# Editing a minibinder against a DUF2808 protein

Our target was a DUF2808 domain-containing protein from Cyanobacteriota.

Target sequence: MKKLIYTVTFTLFLASSVTTAWAKNPNDAKFSHLGNSAAVPNIARIPDATHKFDVHVQGKALSELAIDLPEGISINKGIEVQNKLGQKIPTTVSINNKKATVAFSEPIVPGTTISIRMKVVNTPDYKETWHYPVSVKKVGMKEAIPLGLARIQTYGG

Starting binder: SDEEDKFFKRAKKVAEEKRDKYPDYVDEFLEVLEFYLSARNAEAASGDNDDEDGNELENLFIRLKMFLKVLLPDDNLAFDLDLQ

This is the structural model for those sequences.
Amino acid sequence: MKKLIYTVTFTLFLASSVTTAWAKNPNDAKFSHLGNSAAVPNIARIPDATHKFDVHVQGKALSELAIDLPEGISINKGIEVQNKLGQKIPTTVSINNKKATVAFSEPIVPGTTISIRMKVVNTPDYKETWHYPVSVKKVGMKEAIPLGLARIQTYGG
Amino acid sequence: SDEEDKFFKRAKKVAEEKRDKYPDYVDEFLEVLEFYLSARNAEAASGDNDDEDGNELENLFIRLKMFLKVLLPDDNLAFDLDLQ
Repeated sequence: MKKLIYTVTFTLFLASSVTTAWAKNPNDAKFSHLGNSAAVPNIARIPDATHKFDVHVQGKALSELAIDLPEGISINKGIEVQNKLGQKIPTTVSINNKKATVAFSEPIVPGTTISIRMKVVNTPDYKETWHYPVSVKKVGMKEAIPLGLARIQTYGG
Repeated sequence: SDEEDKFFKRAKKVAEEKRDKYPDYVDEFLEVLEFYLSARNAEAASGDNDDEDGNELENLFIRLKMFLKVLLPDDNLAFDLDLQ
């Protein structure tokens, strides 16, 4: 059975069932992480879909975000980044068949939720969960660090 | 689990050996790993199998695997990380 070192860090998580919910509260994390994701519309054969995911910026400010594009994905009208109020965040975007890179004109400060919106995405006409590996660079850091996979579901039809 | 703990103990050792070359990357990996283990242990102690908690742990685990694709040799990734 597990010998766990949970007693050192576990006190906050044992306080209540609400403590386990802090992993679901994006503003409590010590580091940036992915949030909600979706395709709009989510029926693959309908053109001009937006594939989007949120990033909850925590810890250090972010200077850059990168997305690895799975096979079968094309992004035809770039990437737009918005804050929670729907206001566009200035960026420089570079996209090729395998990777999209988003450089923020000003660092995204901690406590901010941003929406990464891949515009006019075309997919094959079948049901699929599209896995987009996402990474970021923090201000002052040399290496990009992974945030995980943005998972975006589409349906055939 | 005991197998997961043994794996991450080894992964932590390898990551520490690479700190001189990738200091910020290793530091972030170790922070995410600590958070994952704490959250995993909290979930196991509660016995709660809530989908929201499970999804967050799964996302953290996948994030750790992405770190380790860079930190570990490729042959170890095929065997140790994916178990598939």

Every structure, and every verdict on whether binding rose, fell or held, was computed rather than measured.

## 1. Positions 24 and 31

We began on the binder's second helix, with tyrosine in place of Asp24, which lay against the target's Met141, and aspartate in place of Glu31, which grazed the target's Phe31. With these installed, the candidate was predicted to prove an equivalent binder. The tyrosine kept Met141 and made a backbone hydrogen bond to Glu143, while the aspartate met Phe31. But the binder's Arg63 left Phe31, perhaps offsetting those gains. We kept the starting design.

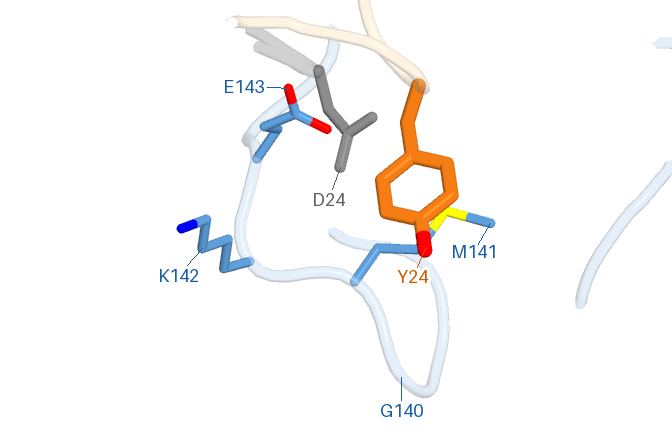
Tyrosine (orange) in place of Asp24 (gray), with the target's Met141 and Glu143 (blue). Throughout, dashed lines are the polar contacts of just the one model drawn; the text counts only contacts that most of the models share.

## 2. Positions 23, 24 and 53

Next came leucine in place of Pro23 and glutamate in place of both Asp24 and Asp53. Only Asp24 had a steady target contact, with Met141. Following these edits, the candidate was predicted to bind far more weakly. Glu24 retained Met141, and Glu53 gained a salt bridge to the target's Lys2. The binder shifted, but its contacts don't explain the drop.

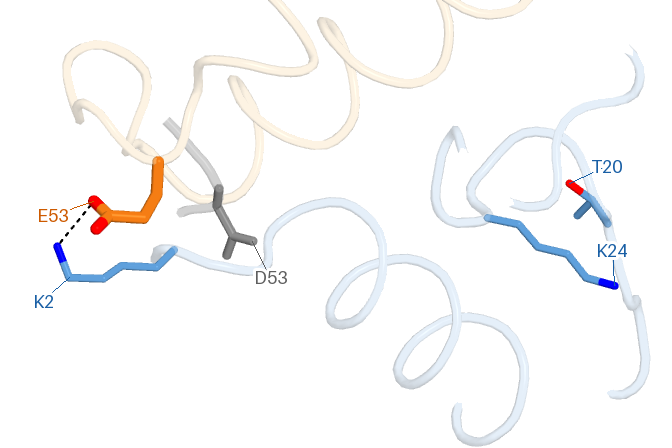
Glutamate in place of Asp53, with the target's Lys2, Thr20 and Lys24.

## 3. Positions 24 and 59

Here we had lysine in place of Asp24, beside the target's Met141, and aspartate in place of Asn59, which brushed its Arg151. Predicted binding was essentially unaltered. The lysine hydrogen-bonded to Gly140's backbone and the aspartate paired with Arg151, while the binder's Phe35 lost the target's Trp22. Position 24 apparently tolerated either charge.

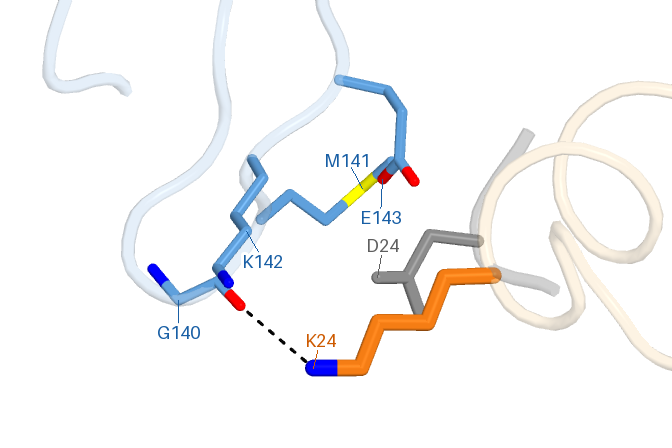
Lysine in place of Asp24, with the target's Gly140 and Met141.

## 4. Positions 42 and 58

Now consider glutamate in place of Ala42, which had no steady partner, and asparagine in place of Glu58, which formed a salt bridge with the target's Arg151. This candidate was expected to prove an equivalent binder. Both new residues only skimmed the target, so that bridge seemed dispensable.

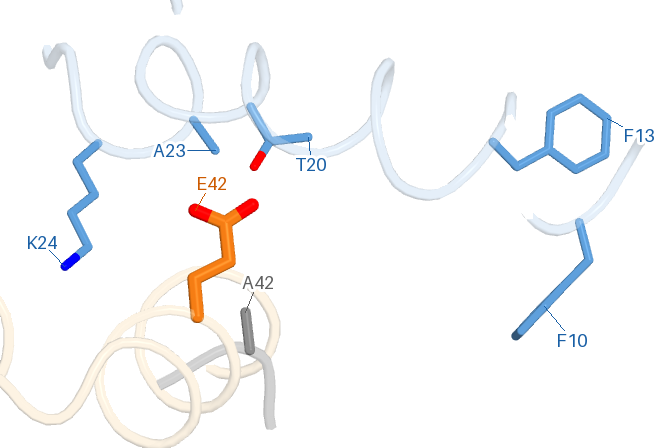
Glutamate in place of Ala42, with the target's Thr20, Ala23 and Lys24.

## 5. Positions 28 and 35

This candidate had glutamine in place of Glu28 and isoleucine in place of Phe35. The glutamate had paired with the target's Lys138 and leaned on Ile145; the ring had rested against Trp22 and Phe31. Following these edits, the modelled binder bound far more weakly. Gln28 lacked the salt bridge, and Ile35 moved to the target's Pro26 and Asn27. Losing either the charge pair or the aromatic packing could have been responsible.

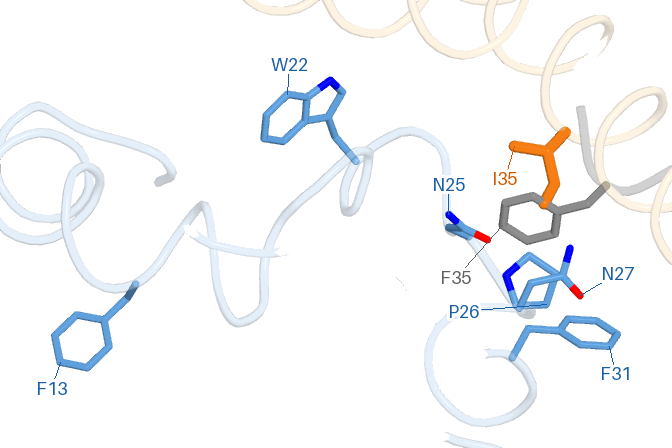
Isoleucine in place of Phe35, with the target's Trp22, Pro26, Asn27 and Phe31.

## 6. Positions 1, 41 and 56

Then came threonine in place of Ser1, serine in place of Asn41 and methionine in place of Glu56, none previously in steady contact. Computed binding was about the same. From the third helix, the methionine reached the target's Lys24, Asn25 and Pro26, a largely polar stretch that may have offered it little.

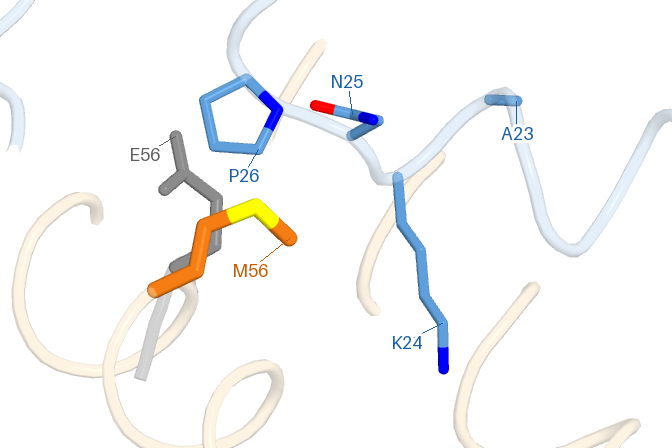
Methionine in place of Glu56, with the target's Lys24, Asn25 and Pro26.

## 7. Positions 2 and 52

Take glycine in place of Asp2, which grazed the target's Lys2, and valine in place of Glu52, which held no lasting contact. With these installed, the prediction was an equivalent binder. Glycine lost that contact and valine just reached the target's Ala23, suggesting both positions were peripheral.

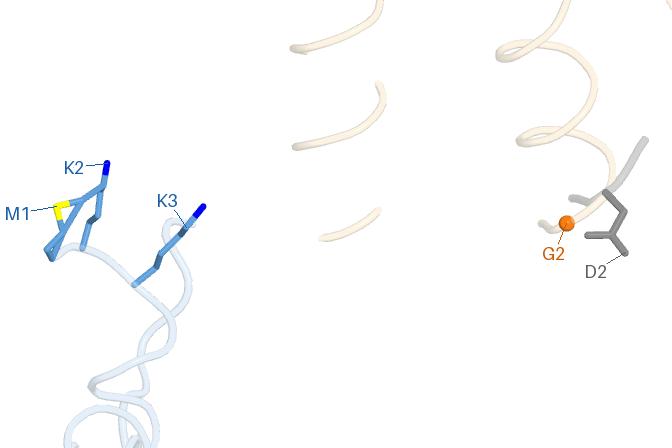
Glycine in place of Asp2, with the target's Met1, Lys2 and Lys3.

## 8. Positions 28, 45 and 52

This time we had lysine in place of Glu28, valine in place of Ala45 and glutamine in place of Glu52. Only Glu28 had steady target partners, Lys138 and Ile145. The candidate was predicted to bind more weakly. Lys28 kept Ile145 but could not pair with another positive charge, a plausible cause, although the binder's Phe35 also lost Trp22.

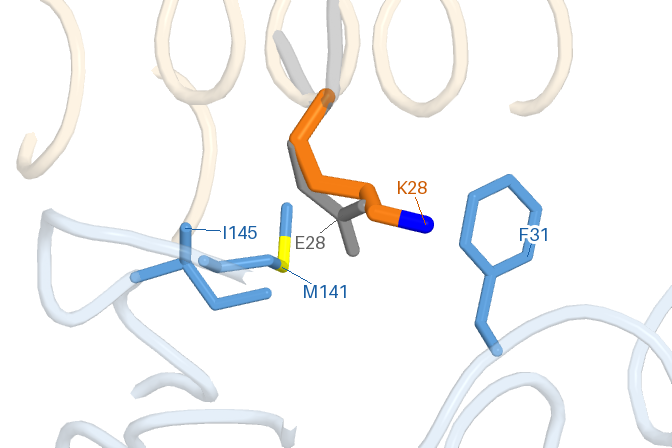
Lysine in place of Glu28, with the target's Phe31, Met141 and Ile145.

## 9. Positions 30, 32 and 44

Along the second helix came asparagine in place of Leu30, phenylalanine in place of Val32 and glutamate in place of Ala44. Only the valine had steadily touched the target, at Phe31. Following these edits, predicted binding was enhanced. Phe32 met that ring, and as the binder shifted, its Glu28 settled against Lys138 and Met141, though its Glu58 lost Arg151. Aromatic packing may have helped, but no edit was tested alone. All three were carried forward in the best design so far.

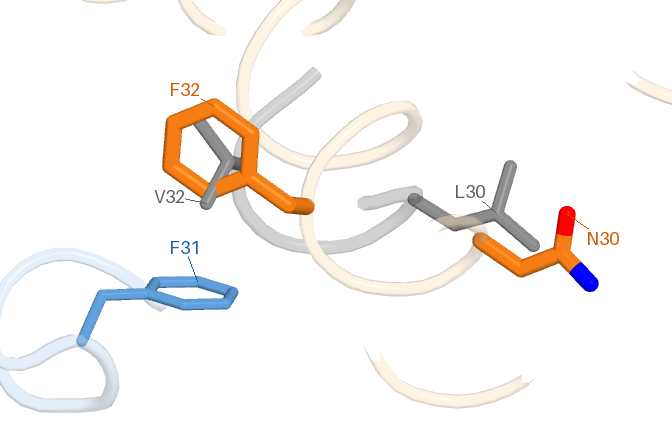
Phenylalanine in place of Val32 and asparagine in place of Leu30, with the target's Phe31.

## 10. Positions 28, 56 and 67

On that background came aspartate in place of Glu28, alanine in place of Glu56 and leucine in place of Phe67. On the target, Glu28 had engaged Lys138, Met141 and Ile145, Glu56 had brushed Trp22, and Phe67 had covered Ile145 and Pro146. The candidate was expected to prove a far inferior binder. Asp28 kept the salt bridge but lost Met141, and Leu67 lost Ile145. The smaller side chains probably left this hydrophobic patch underfilled.

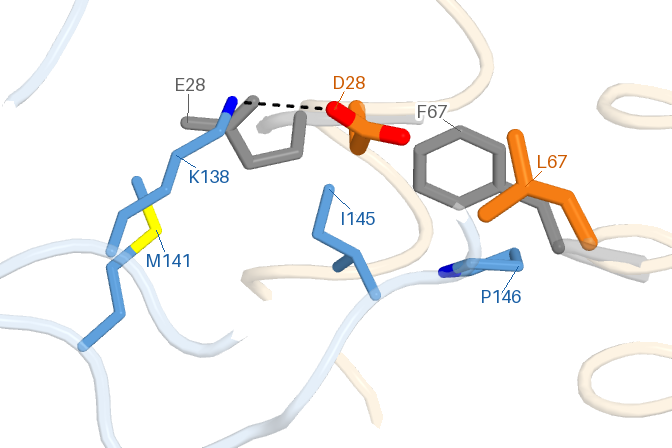
Aspartate in place of Glu28 and leucine in place of Phe67, with the target's Lys138, Met141, Ile145 and Pro146.

## 11. Positions 35 and 60

Next was tyrosine in place of Phe35, which touched the target's Trp22, Asn25, Asn27 and Phe31, with glutamate in place of Leu60, also against Trp22. The modelled candidate bound about as strongly as before. Both positions lost Trp22, but the tyrosine kept its other partners and hydrogen-bonded to the target's Asp28. Preserving a ring may have sufficed.

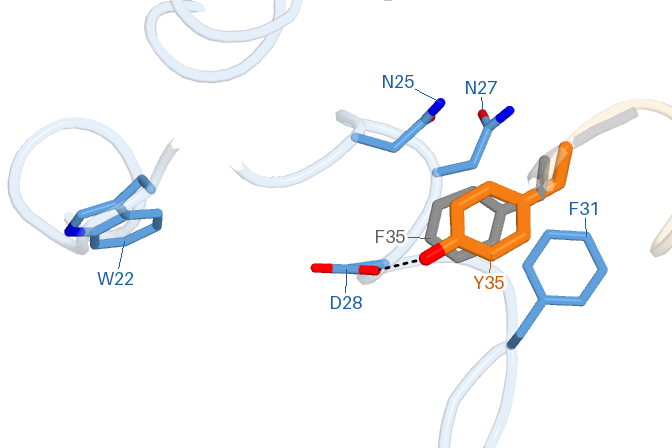
Tyrosine in place of Phe35, with the target's Trp22, Asn27, Asp28 and Phe31.

## 12. Positions 35, 39 and 66

Here we had leucine in place of Phe35, glutamate in place of Ala39 and lysine in place of Met66. Phe35 had the partners just described, Ala39 grazed the target's Asn25, and Met66 lay across its Pro133, Pro146, Gly148 and Leu149. Predicted binding was greatly reduced. No reliable arrangement emerged, so we can only suspect the missing ring or the charge on a nonpolar surface.

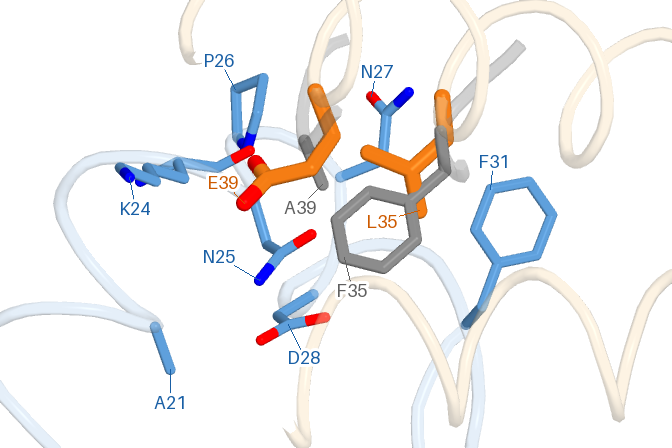
Leucine in place of Phe35 and glutamate in place of Ala39, with the target's Asn25, Asn27 and Phe31.

## 13. Positions 28, 35 and 56

Now came serine in place of Glu28, glutamine in place of Phe35 and proline in place of Glu56. Their target partners had included Lys138, Phe31 and, faintly, Trp22, respectively. With these installed, the prediction was a far inferior binder. Pro56 reached Trp22, but the salt bridge vanished and both Gln35 and the binder's Phe32 lost Phe31. Those losses likely mattered, and proline can also strain a helix.

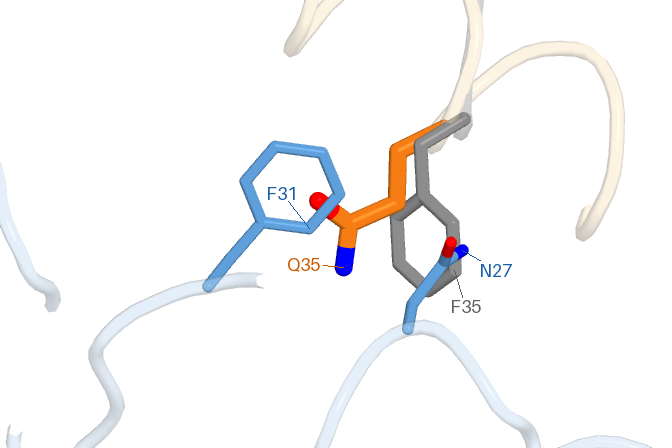
Glutamine in place of Phe35, with the target's Asn27 and Phe31.

## 14. Positions 17 and 56

Consider arginine in place of Glu17, on the first helix without a steady partner, and phenylalanine in place of Glu56, which brushed the target's Trp22. The candidate was predicted to bind more strongly. Phe56 settled against Ala21 and Trp22, while Arg17 made no lasting contact. The ring was the likelier contributor, since it suits that nonpolar surface. Both edits joined the best design so far.

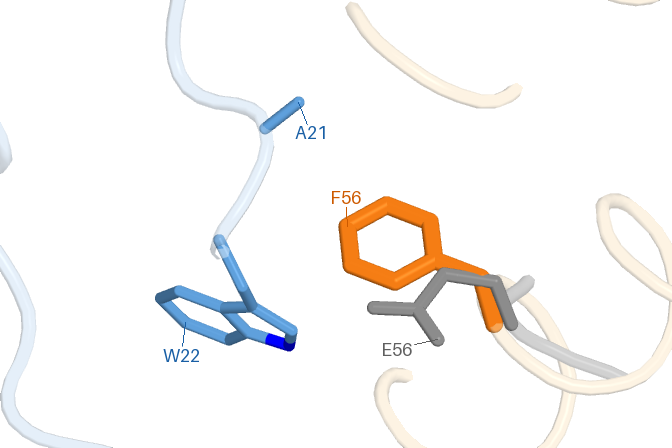
Phenylalanine in place of Glu56, with the target's Ala21 and Trp22.

## 15. Positions 35 and 36

We then had glutamate in place of Phe35, which lay against the target's Trp22 and Phe31, and phenylalanine in place of Tyr36, which had no steady partner. Computed binding was sharply reduced. The binder docked differently, with Glu35 off Trp22 and Phe36 on the target's Leu14. A carboxylate presumably replaced the ring poorly.

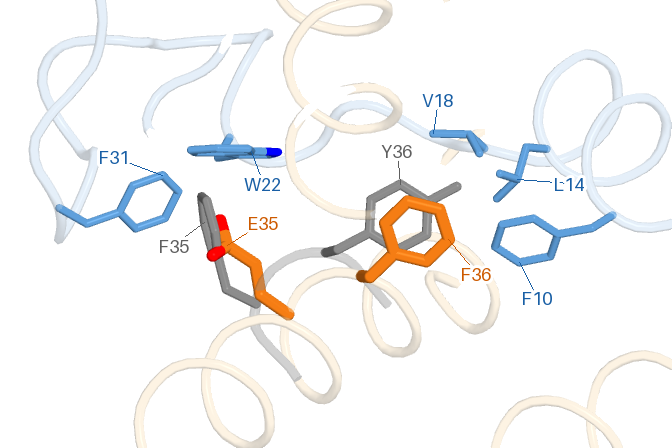
Glutamate in place of Phe35 and phenylalanine in place of Tyr36, with the target's Leu14, Trp22 and Phe31.

## 16. Positions 35 and 42

Glutamate in place of Phe35, the neighbor of the target's Trp22 and Phe31, now came with glycine in place of the unengaged Ala42. This was expected to prove a far inferior binder. The docking changed again, with Glu35 against the target's Lys30 and Phe31. The repeated drop pointed toward the shared edit.

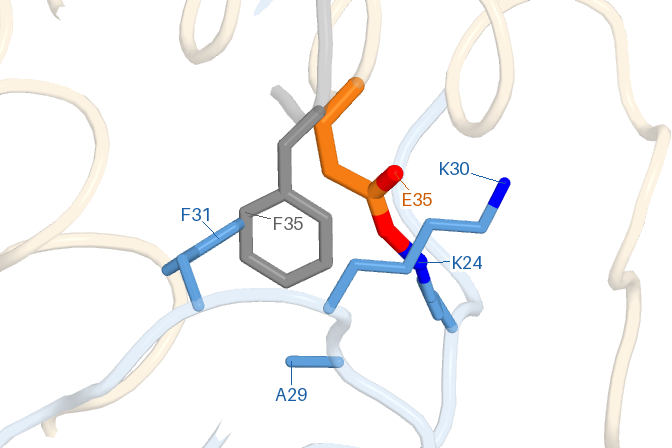
Glutamate in place of Phe35, with the target's Lys30 and Phe31.

## 17. Positions 35, 60 and 69

Glutamate in place of Phe35 also appeared with arginine in place of both Leu60 and Lys69. Phe35 and Leu60 had touched the target's Trp22; Lys69 had no steady partner. The candidate was predicted to bind more weakly. Glu35 paired with the target's Lys30 and Arg60 with its Asp28, but both lost Trp22, as did the binder's Phe56. The salt bridges apparently compensated only partly.

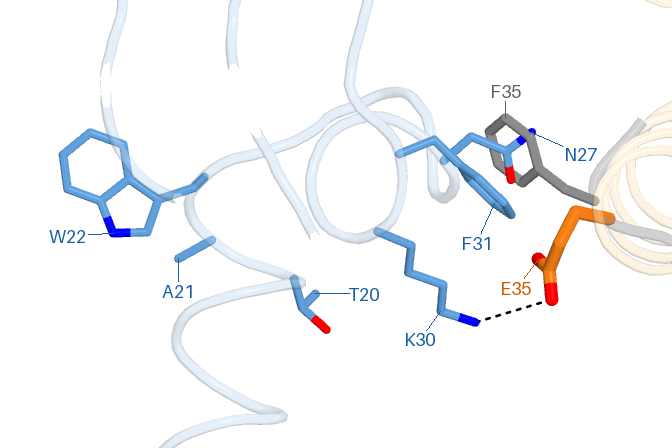
Glutamate in place of Phe35, with the target's Trp22, Asn27, Lys30 and Phe31.

## 18. Positions 42, 46 and 56

Here came glycine in place of both Ala42 and Ser46, neither in steady contact, and lysine in place of Phe56, which covered the target's Ala21 and Trp22. Following these edits, predicted binding was reduced. Lys56 only skimmed the target's Asn27, and the binder's Leu60 lost Trp22 too. This supported a role for the ring, though the glycines may also have loosened the helix.

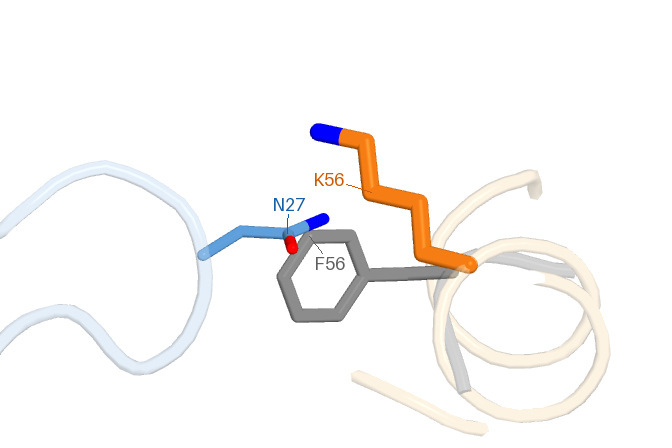
Lysine in place of Phe56, with the target's Asn27.

## What this target wants

The best design overall was candidate 14, with Arg17, Asn30, Phe32, Glu44 and Phe56. It was predicted to bind better than the starting design, through a confidently modelled interface.

Final binder: SDEEDKFFKRAKKVAERKRDKYPDYVDEFNEFLEFYLSARNAEEASGDNDDEDGNFLENLFIRLKMFLKVLLPDDNLAFDLDLQ

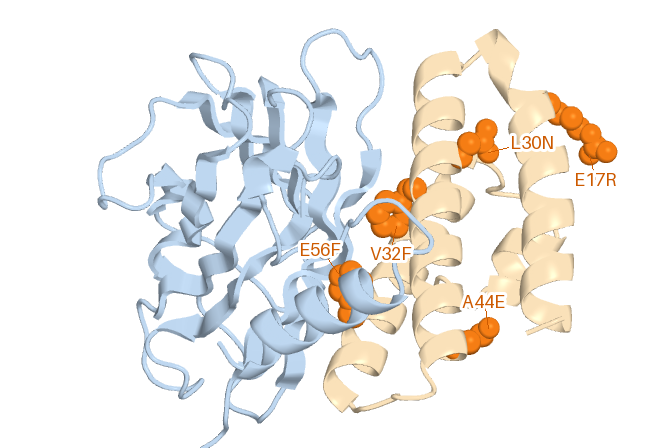
The final complex, with the target pale blue, the binder pale orange and the changed side chains as orange spheres.

The predictions favored aromatic side chains at binder positions 32, 35 and 56, facing the target's loop residues Phe31 and Trp22. At position 35, only tyrosine stood in for phenylalanine without a predicted loss. Along the target's strands, they favored glutamate at 28, reaching Lys138, Met141 and Ile145, and bulky nonpolar residues at 66 and 67, around Pro146. The binder's Tyr25, Ile62 and Arg63 also lined this surface, the arginine hydrogen-bonding to the backbone of Ser32 and Pro146, but they were never edited.

Because edits always came in groups, each assignment remains an inference. Still, the predictions argued against shortening, neutralizing or reversing the charge of Glu28, shrinking Phe67, putting a charge at 66, or trading the rings at 35 and 56 for charged side chains, even when new salt bridges formed.